User: The target is a STAS domain-containing protein from Marinospirillum.

Target sequence: MSYTLESNCLKLEAICGVEEAEEIHEKLLEDPELHLDLSACEHLHAAVFQALLRQPRPIKRAATDSFIKRWLQPQLEKALAEANRD

Starting binder: EVFDLSKNHAGLVFKAKDKNGNDILAPVMLSFDKKKKKVIIEPIYKYPDGTLDIKEPILVSEAKSGIISEEQVKNTLKKELGLTDIKLLEADYN

Structure prediction before any mutation:
């Protein structure tokens, strides 16, 4: 299992697999108020990353994995900023 | 350099030219699918203007043990995506 739902927060855990990407996309569509917790995510498959880019959310807890923090999380933050722009 | 993805995962960052000769940075996520016994290479292109192009995953059947070298990754990127002038800038291997 590569995610849990906590208190309006989608927590990504360990290795988020391609099989979870459709579930994650559906959960985001179902609840527009979900935030992200990336602090326990060690590996983020491209399909999940794409789902998060399509439905951008505020990040409640930042990634601790250095690759995700430096190379993926900024793109998720950029996507949210762009979605909020008038 | 050699990565054992059966025990670890890796994020690599390459500098390269795309198939059209444009400069890119290519963060690449590496993992191992233990069920299929294939390494998965998941490249992302980042262009100088900040735009992103997420590429389709590439499965490497030759790496059945989860061990893949930097050169094998480069050769796969060249063969499958047409990248040239590929230089490894960073490796995050843990």
């Amino acid at each position: 299992m590569s995610y849990t739902l906590e208190s309006n927060c989608l927590k990504l855990e360990a290795i988020c697999g391609v099989e979870e990407a459709e579930e994650i996309h559906e959960k985001l569509l179902e609840d527009p108020e979900l935030h992200l917790d990336l602090s326990a995510c060690e590996h983020l498959h491209a399909a999940v990353f794409q789902a998060l880019l399509r439905q951008p959310r505020p990040i409640k807890r930042a990634a601790t994995d250095s690759f995700i923090k430096r190379w993926l999380q900024p793109q998720l933050e950029k996507a949210l900023a762009e979605a909020n722009r008038d | 350099e050699v990565f054992d993805l059966s025990k670890n995962h890796a994020g690599l960052v390459f500098k390269a030219k795309d198939k059209n000769g444009n400069d890119i940075l290519a963060p690449v996520m590496l993992s191992f699918d233990k069920k299929k016994k294939k390494v998965i290479i998941e490249p992302i292109y980042k262009y100088p203007d900040g735009t992103l192009d997420i590429k389709e995953p590439i499965l490497v059947s030759e790496a059945k043990s989860g061990i893949i070298s930097e050169e094998q990754v480069k050769n796969t990127l060249k063969k499958e995506l047409g990248l040239t002038d590929i230089k490894l800038l960073e490796a995050d291997y843990n």

Expert: Every structure and binding effect discussed here is predicted by computation rather than measured.

User: Should the S31L, L52A variant bind better or worse than the starting design?

Expert: It should bind worse. Binder Leu31 keeps serine's contact with target His43 and adds His45, but Ala52 loses target Phe49 and only grazes Gln75. That lost hydrophobic contact may be the cost, though the edits come together.

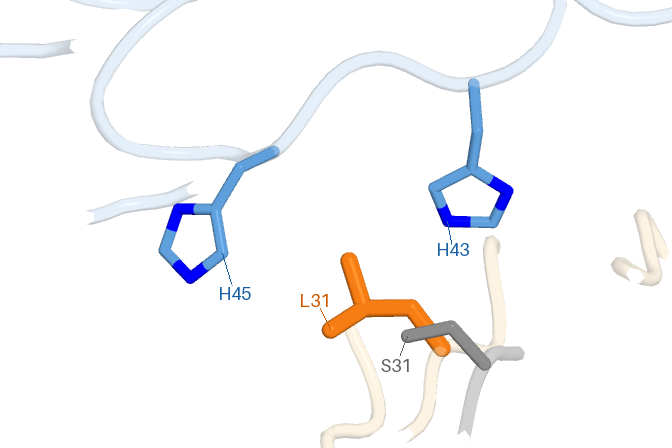
S31L beside target His43 and His45, with the old side chain gray, the new one orange and target residues blue. The close-ups each come from a single predicted structure, whose polar contacts are dashed; the text goes by what most predictions agree on, which may be fewer bonds.

User: How would H9P with P43A change engagement with the target?

Expert: It is predicted to strengthen engagement, making this the running best. In a binder loop, Pro9 rests against target His43, whereas histidine hydrogen-bonded to the backbone of target Glu42. Binder position 43 makes no lasting contact either way. Proline may steady the loop, but neither edit can be credited alone.

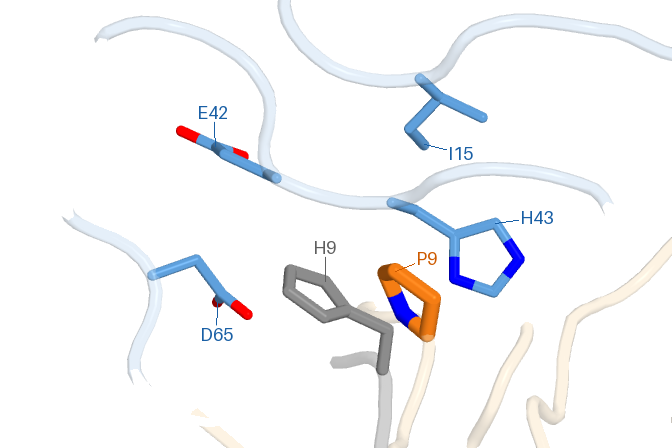
H9P near target Glu42 and His43.

User: What happens to binding when the binder carries L30Q and E90L?

Expert: It probably deteriorates sharply. Binder position 30 only brushes target His43 before and after. Leu90, however, cannot make glutamate's salt bridge to target Arg70 or its hydrogen bond to Trp71, which seems the likelier cause.

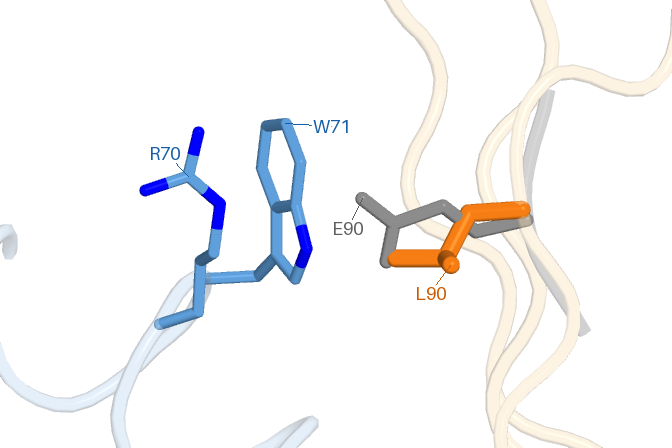
E90L beside target Arg70 and Trp71.

User: Up, down or flat: binding after D92L?

Expert: Down, by prediction. Binder Leu92 still lies against target Phe67, but lacks aspartate's hydrogen bonds to Ser66 and the Phe67 backbone. Binder Glu90 also loses target Trp71. These losses apparently outweigh removing a negative charge near target Asp65.

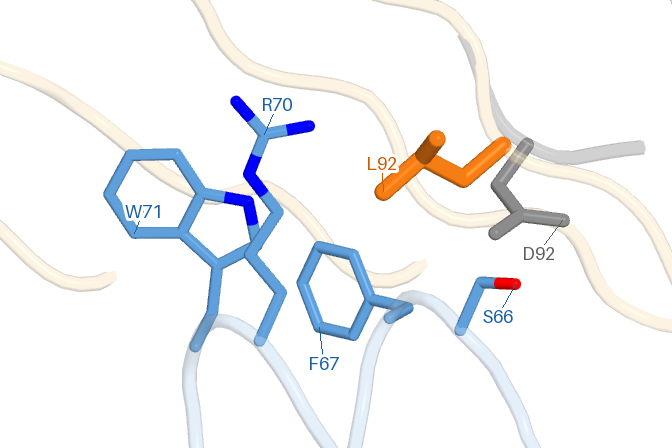
D92L with target Ser66 and Phe67.

User: Does M29F raise, lower or preserve binding?

Expert: It lowers predicted binding greatly. Binder Met29, in the third strand, nestles against target Ala46 and Phe67. With phenylalanine, no reliable bound arrangement emerges, perhaps because a rigid ring fits poorly where a flexible chain sat.

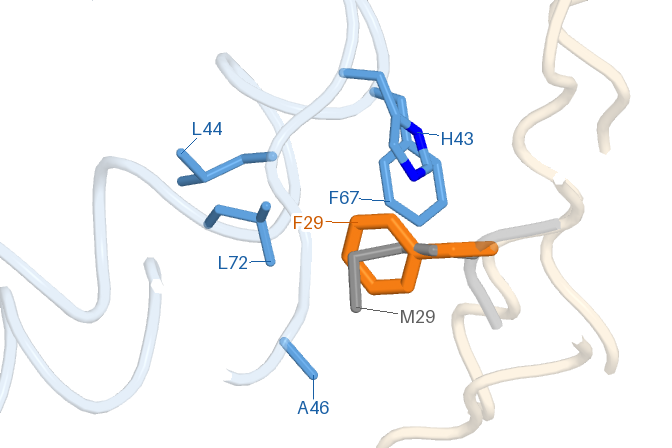
M29F among target Ala46, Phe67 and Leu72.

User: Should the L12Y variant bind better or worse than the running best?

Expert: It should bind worse. Either residue at binder position 12 only skims target Phe67. Farther away, binder Glu90 loses target Trp71 and binder Asp92 no longer leans on Phe67, suggesting an indirect effect.

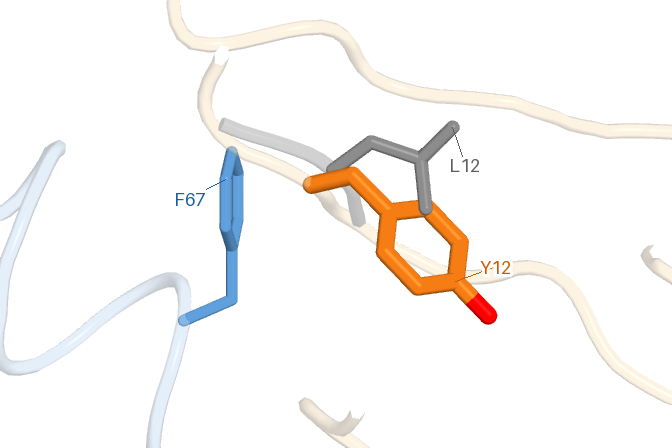
L12Y near target Phe67.

User: How would M29K change engagement?

Expert: It is expected to weaken engagement severely, and the binder finds no dependable placement. Lysine is flexible like methionine, but would presumably bury a charge against the target's nonpolar Ala46 and Phe67.

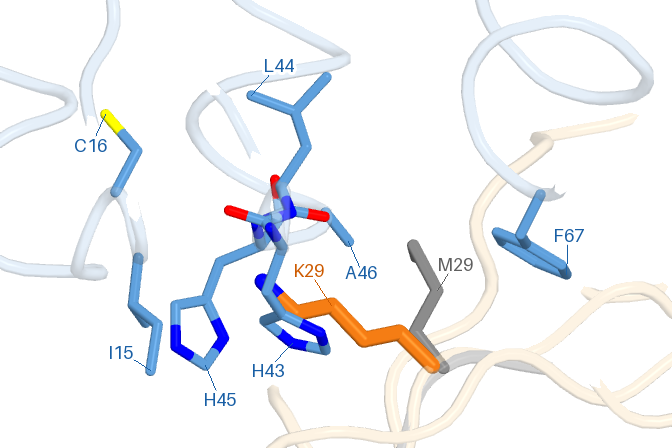
M29K laid onto the earlier design's pose, near target His43, Ala46 and Phe67.

User: What happens to binding with L52N?

Expert: It probably falls steeply. Binder Asn52 hydrogen-bonds to target Gln75 but gives up leucine's contact with Phe49. Binder Glu42 also loses target His45. The new polar bond seems a poor exchange for covering an aromatic ring.

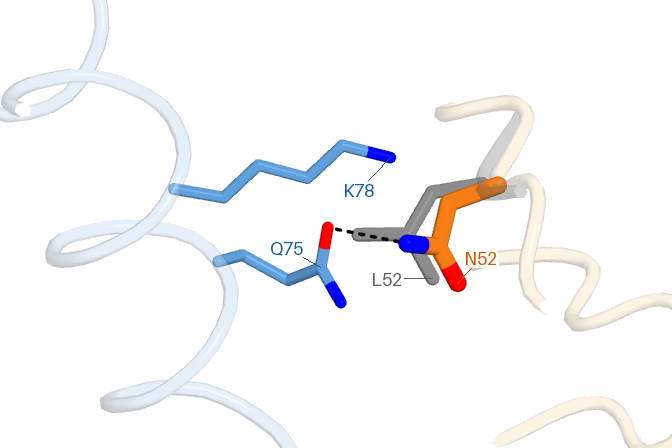
L52N by target Gln75 and Lys78, with the old binder laid onto the new pose.

User: Up, down or flat after G11R and P27I?

Expert: About flat in the prediction, so neither is kept. Where glycine hardly reached the target, binder Arg11 forms a salt bridge with target Asp65, bonds to the backbone of target Glu42 and touches His43 and Phe67. Binder Ile27 meets target Phe67 and Trp71 as proline did. Binder Met29 and Ser31 lose target Phe67 and His43 respectively, possibly cancelling the gains.

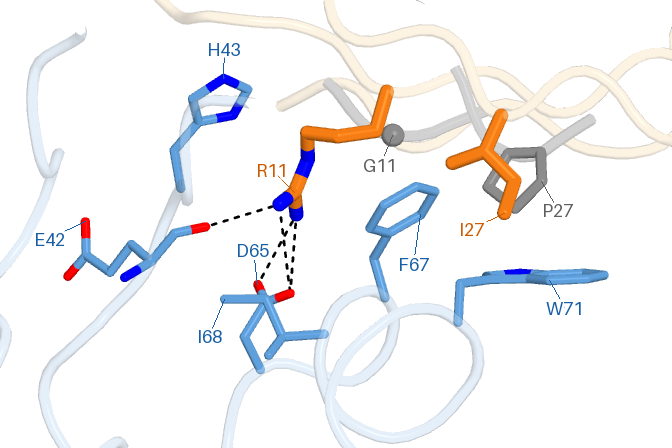
G11R and P27I with target Glu42, Asp65, Phe67 and Trp71.

User: Does D92H raise, lower or preserve binding?

Expert: It raises predicted binding and joins H9P and P43A in the running best. Binder His92 keeps the hydrogen bonds to target Ser66 and the Phe67 backbone, and fits against both residues. Like leucine, it removes the negative charge near target Asp65, so retaining those bonds plausibly makes the difference.

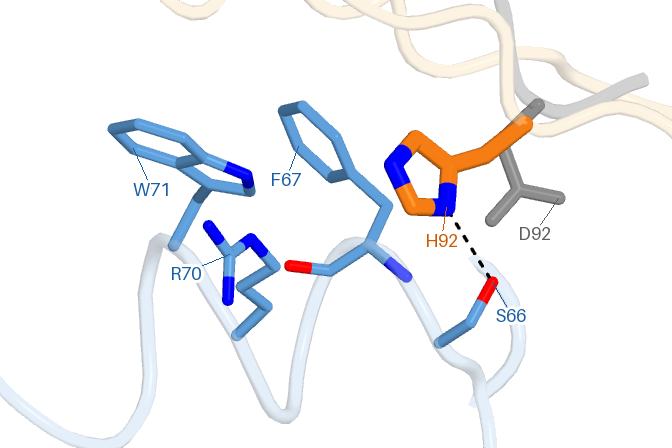
D92H beside target Ser66 and Phe67.

User: Should the P9E, E42K variant bind better or worse than the running best?

Expert: It should bind far worse, and it docks differently. Binder Glu9 trades target His43 for a hydrogen bond to Ser66. Binder Lys42 abandons glutamate's hydrogen bonds to target His45 and the Ala46 backbone, pairing with Asp65 instead. The charge reversal may dislodge an anchor, though it is not tested alone.

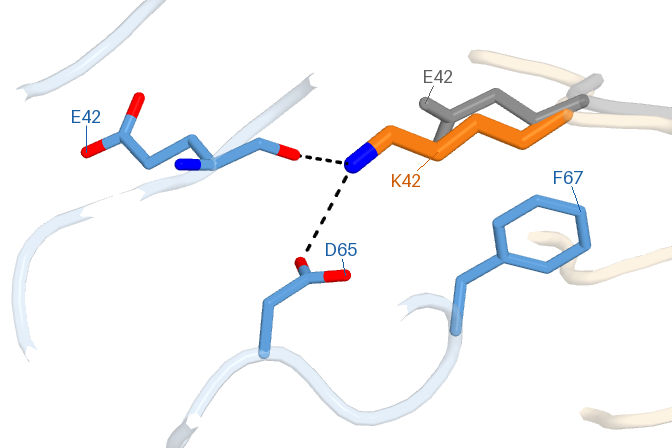
E42K near target Glu42, Asp65 and Phe67, with the old binder laid onto the new pose.

User: How would I40Q with E90T change engagement?

Expert: It is predicted to weaken engagement greatly, leaving no trustworthy pose. Binder Ile40 had only marginal contact with target His45, whereas Glu90 held target Arg70 and Trp71. Short, uncharged threonine is unlikely to do that job, but Gln40 may contribute too.

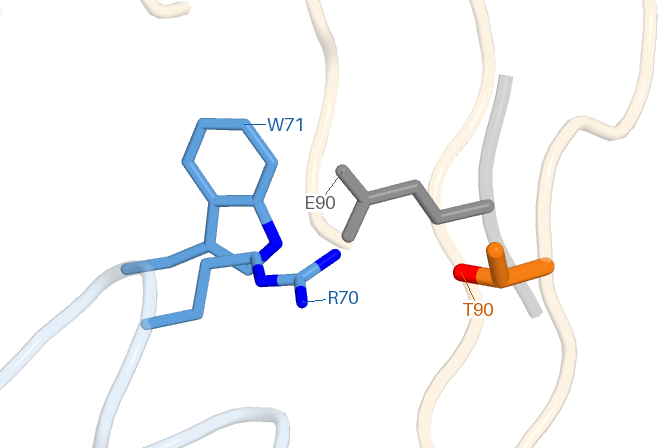
E90T beside target Arg70 and Trp71.

User: What happens to binding with M29F and L30I?

Expert: It probably deteriorates markedly. Binder Phe29 touches target His43 and Phe67 but loses Ala46 and Leu72, which methionine reaches in the running best. Binder Ile30 loses leucine's faint touch on target His43. Together with M29F alone, this suggests the ring is the wrong shape here.

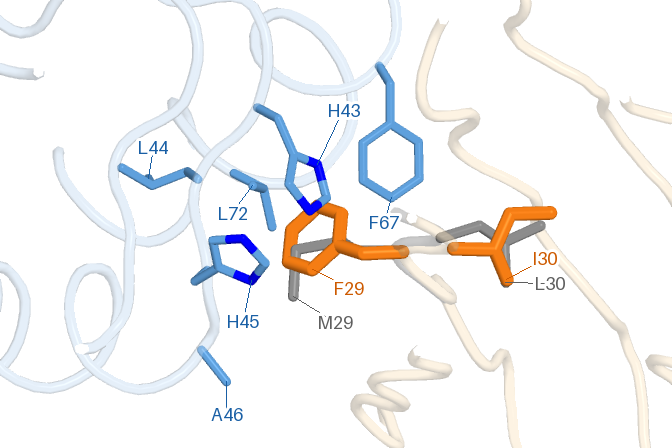
M29F and L30I near target His43, Ala46, Phe67 and Leu72.

User: Up, down or flat after L12F?

Expert: Roughly flat as modelled, and it is not kept. Binder Phe12 remains at the fringe of target Phe67, while binder Met29 exchanges target Leu72 for His43. These contacts do not explain why tyrosine fared worse on the earlier design.

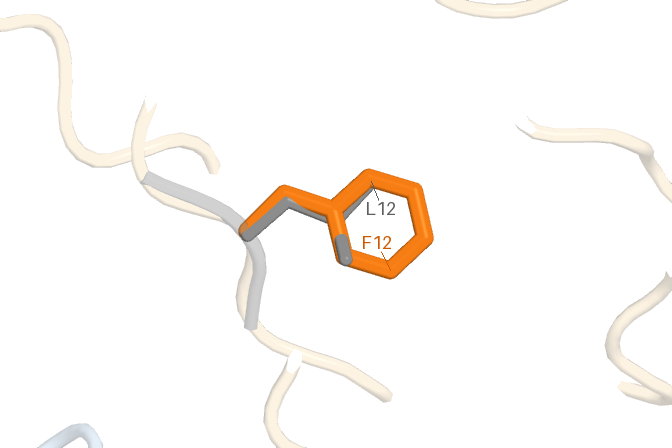
L12F, with no target residue close enough to be drawn.

User: Does L52R raise, lower or preserve binding?

Expert: It lowers predicted binding substantially. Binder Arg52 leaves target Phe49 and Gln75 for a salt bridge with Glu82, and binder Glu42 loses target His45. As with asparagine, a polar gain apparently cannot replace leucine's hydrophobic fit.

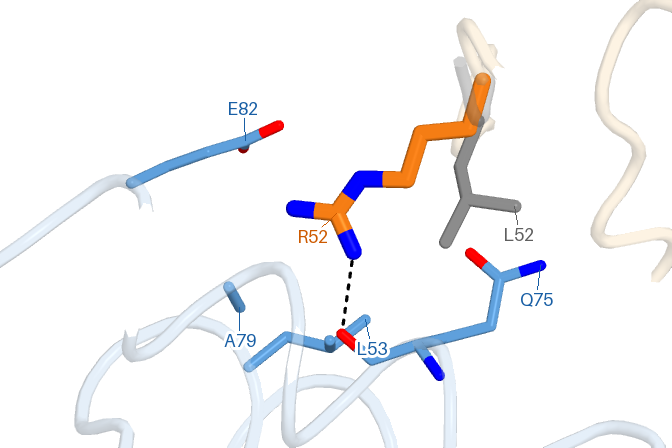
L52R near target Gln75 and Glu82, with the old binder laid onto the new pose.

User: Should the L52A variant bind better or worse than the running best?

Expert: It should bind far worse. Binder Ala52 loses target Phe49 and scarcely reaches Gln75, and new contacts from binder Lys46 to target Trp71 do not compensate. Being nonpolar seems insufficient without leucine's reach.

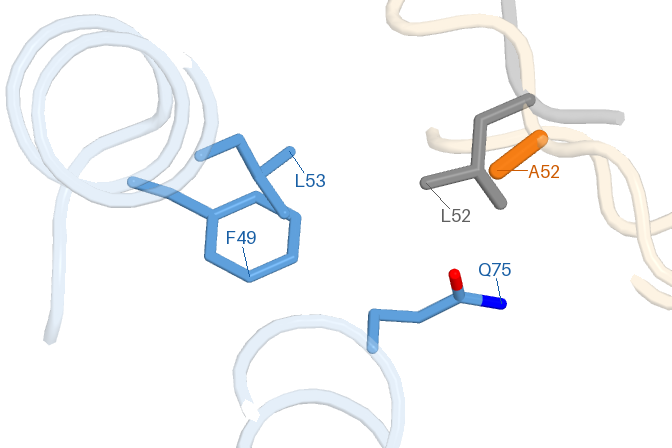
L52A with target Phe49, Leu53 and Gln75.

User: Which design is best overall, and what does this target want?

Expert: The best carries H9P, P43A and D92H. It is predicted to bind far better than the start, with a confidently modelled interface.

Final binder: EVFDLSKNPAGLVFKAKDKNGNDILAPVMLSFDKKKKKVIIEAIYKYPDGTLDIKEPILVSEAKSGIISEEQVKNTLKKELGLTDIKLLEAHYN

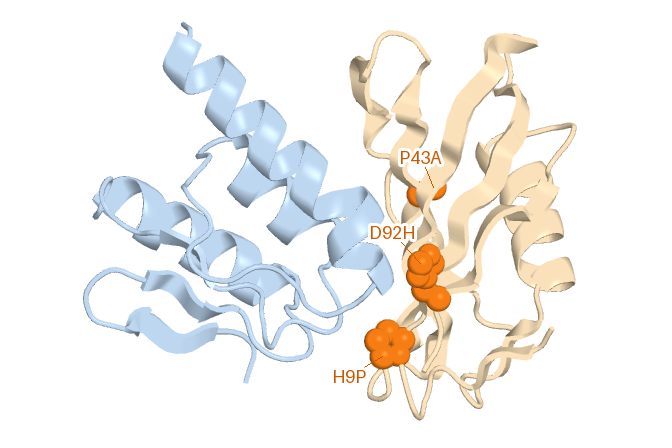
The final complex, with the target pale blue, the binder pale orange and side chains differing from the start as orange spheres.

The predictions favor nonpolar side chains of suitable shape against the target's aromatic helical surface. Binder Met29 fits target Ala46, Phe67 and Leu72, and binder Leu52 covers target Phe49, alongside binder Ile44 and Ile54. Binder Val13, Leu25 and Pro27 surround target Trp71.

Around these, they favor polar partners: binder Glu42 for target His45 and the Ala46 backbone, binder Glu90 for target Arg70 and Trp71, and binder His92 for target Ser66 and the Phe67 backbone. The evidence for both glutamates comes from paired edits, as does that for binder Pro9 and Ala43.

They disfavor a ring or positive charge at binder position 29, a small or polar residue at 52, tyrosine at 12 and leucine at 92. New salt bridges bring no predicted benefit in these variants, where established contacts are lost alongside them.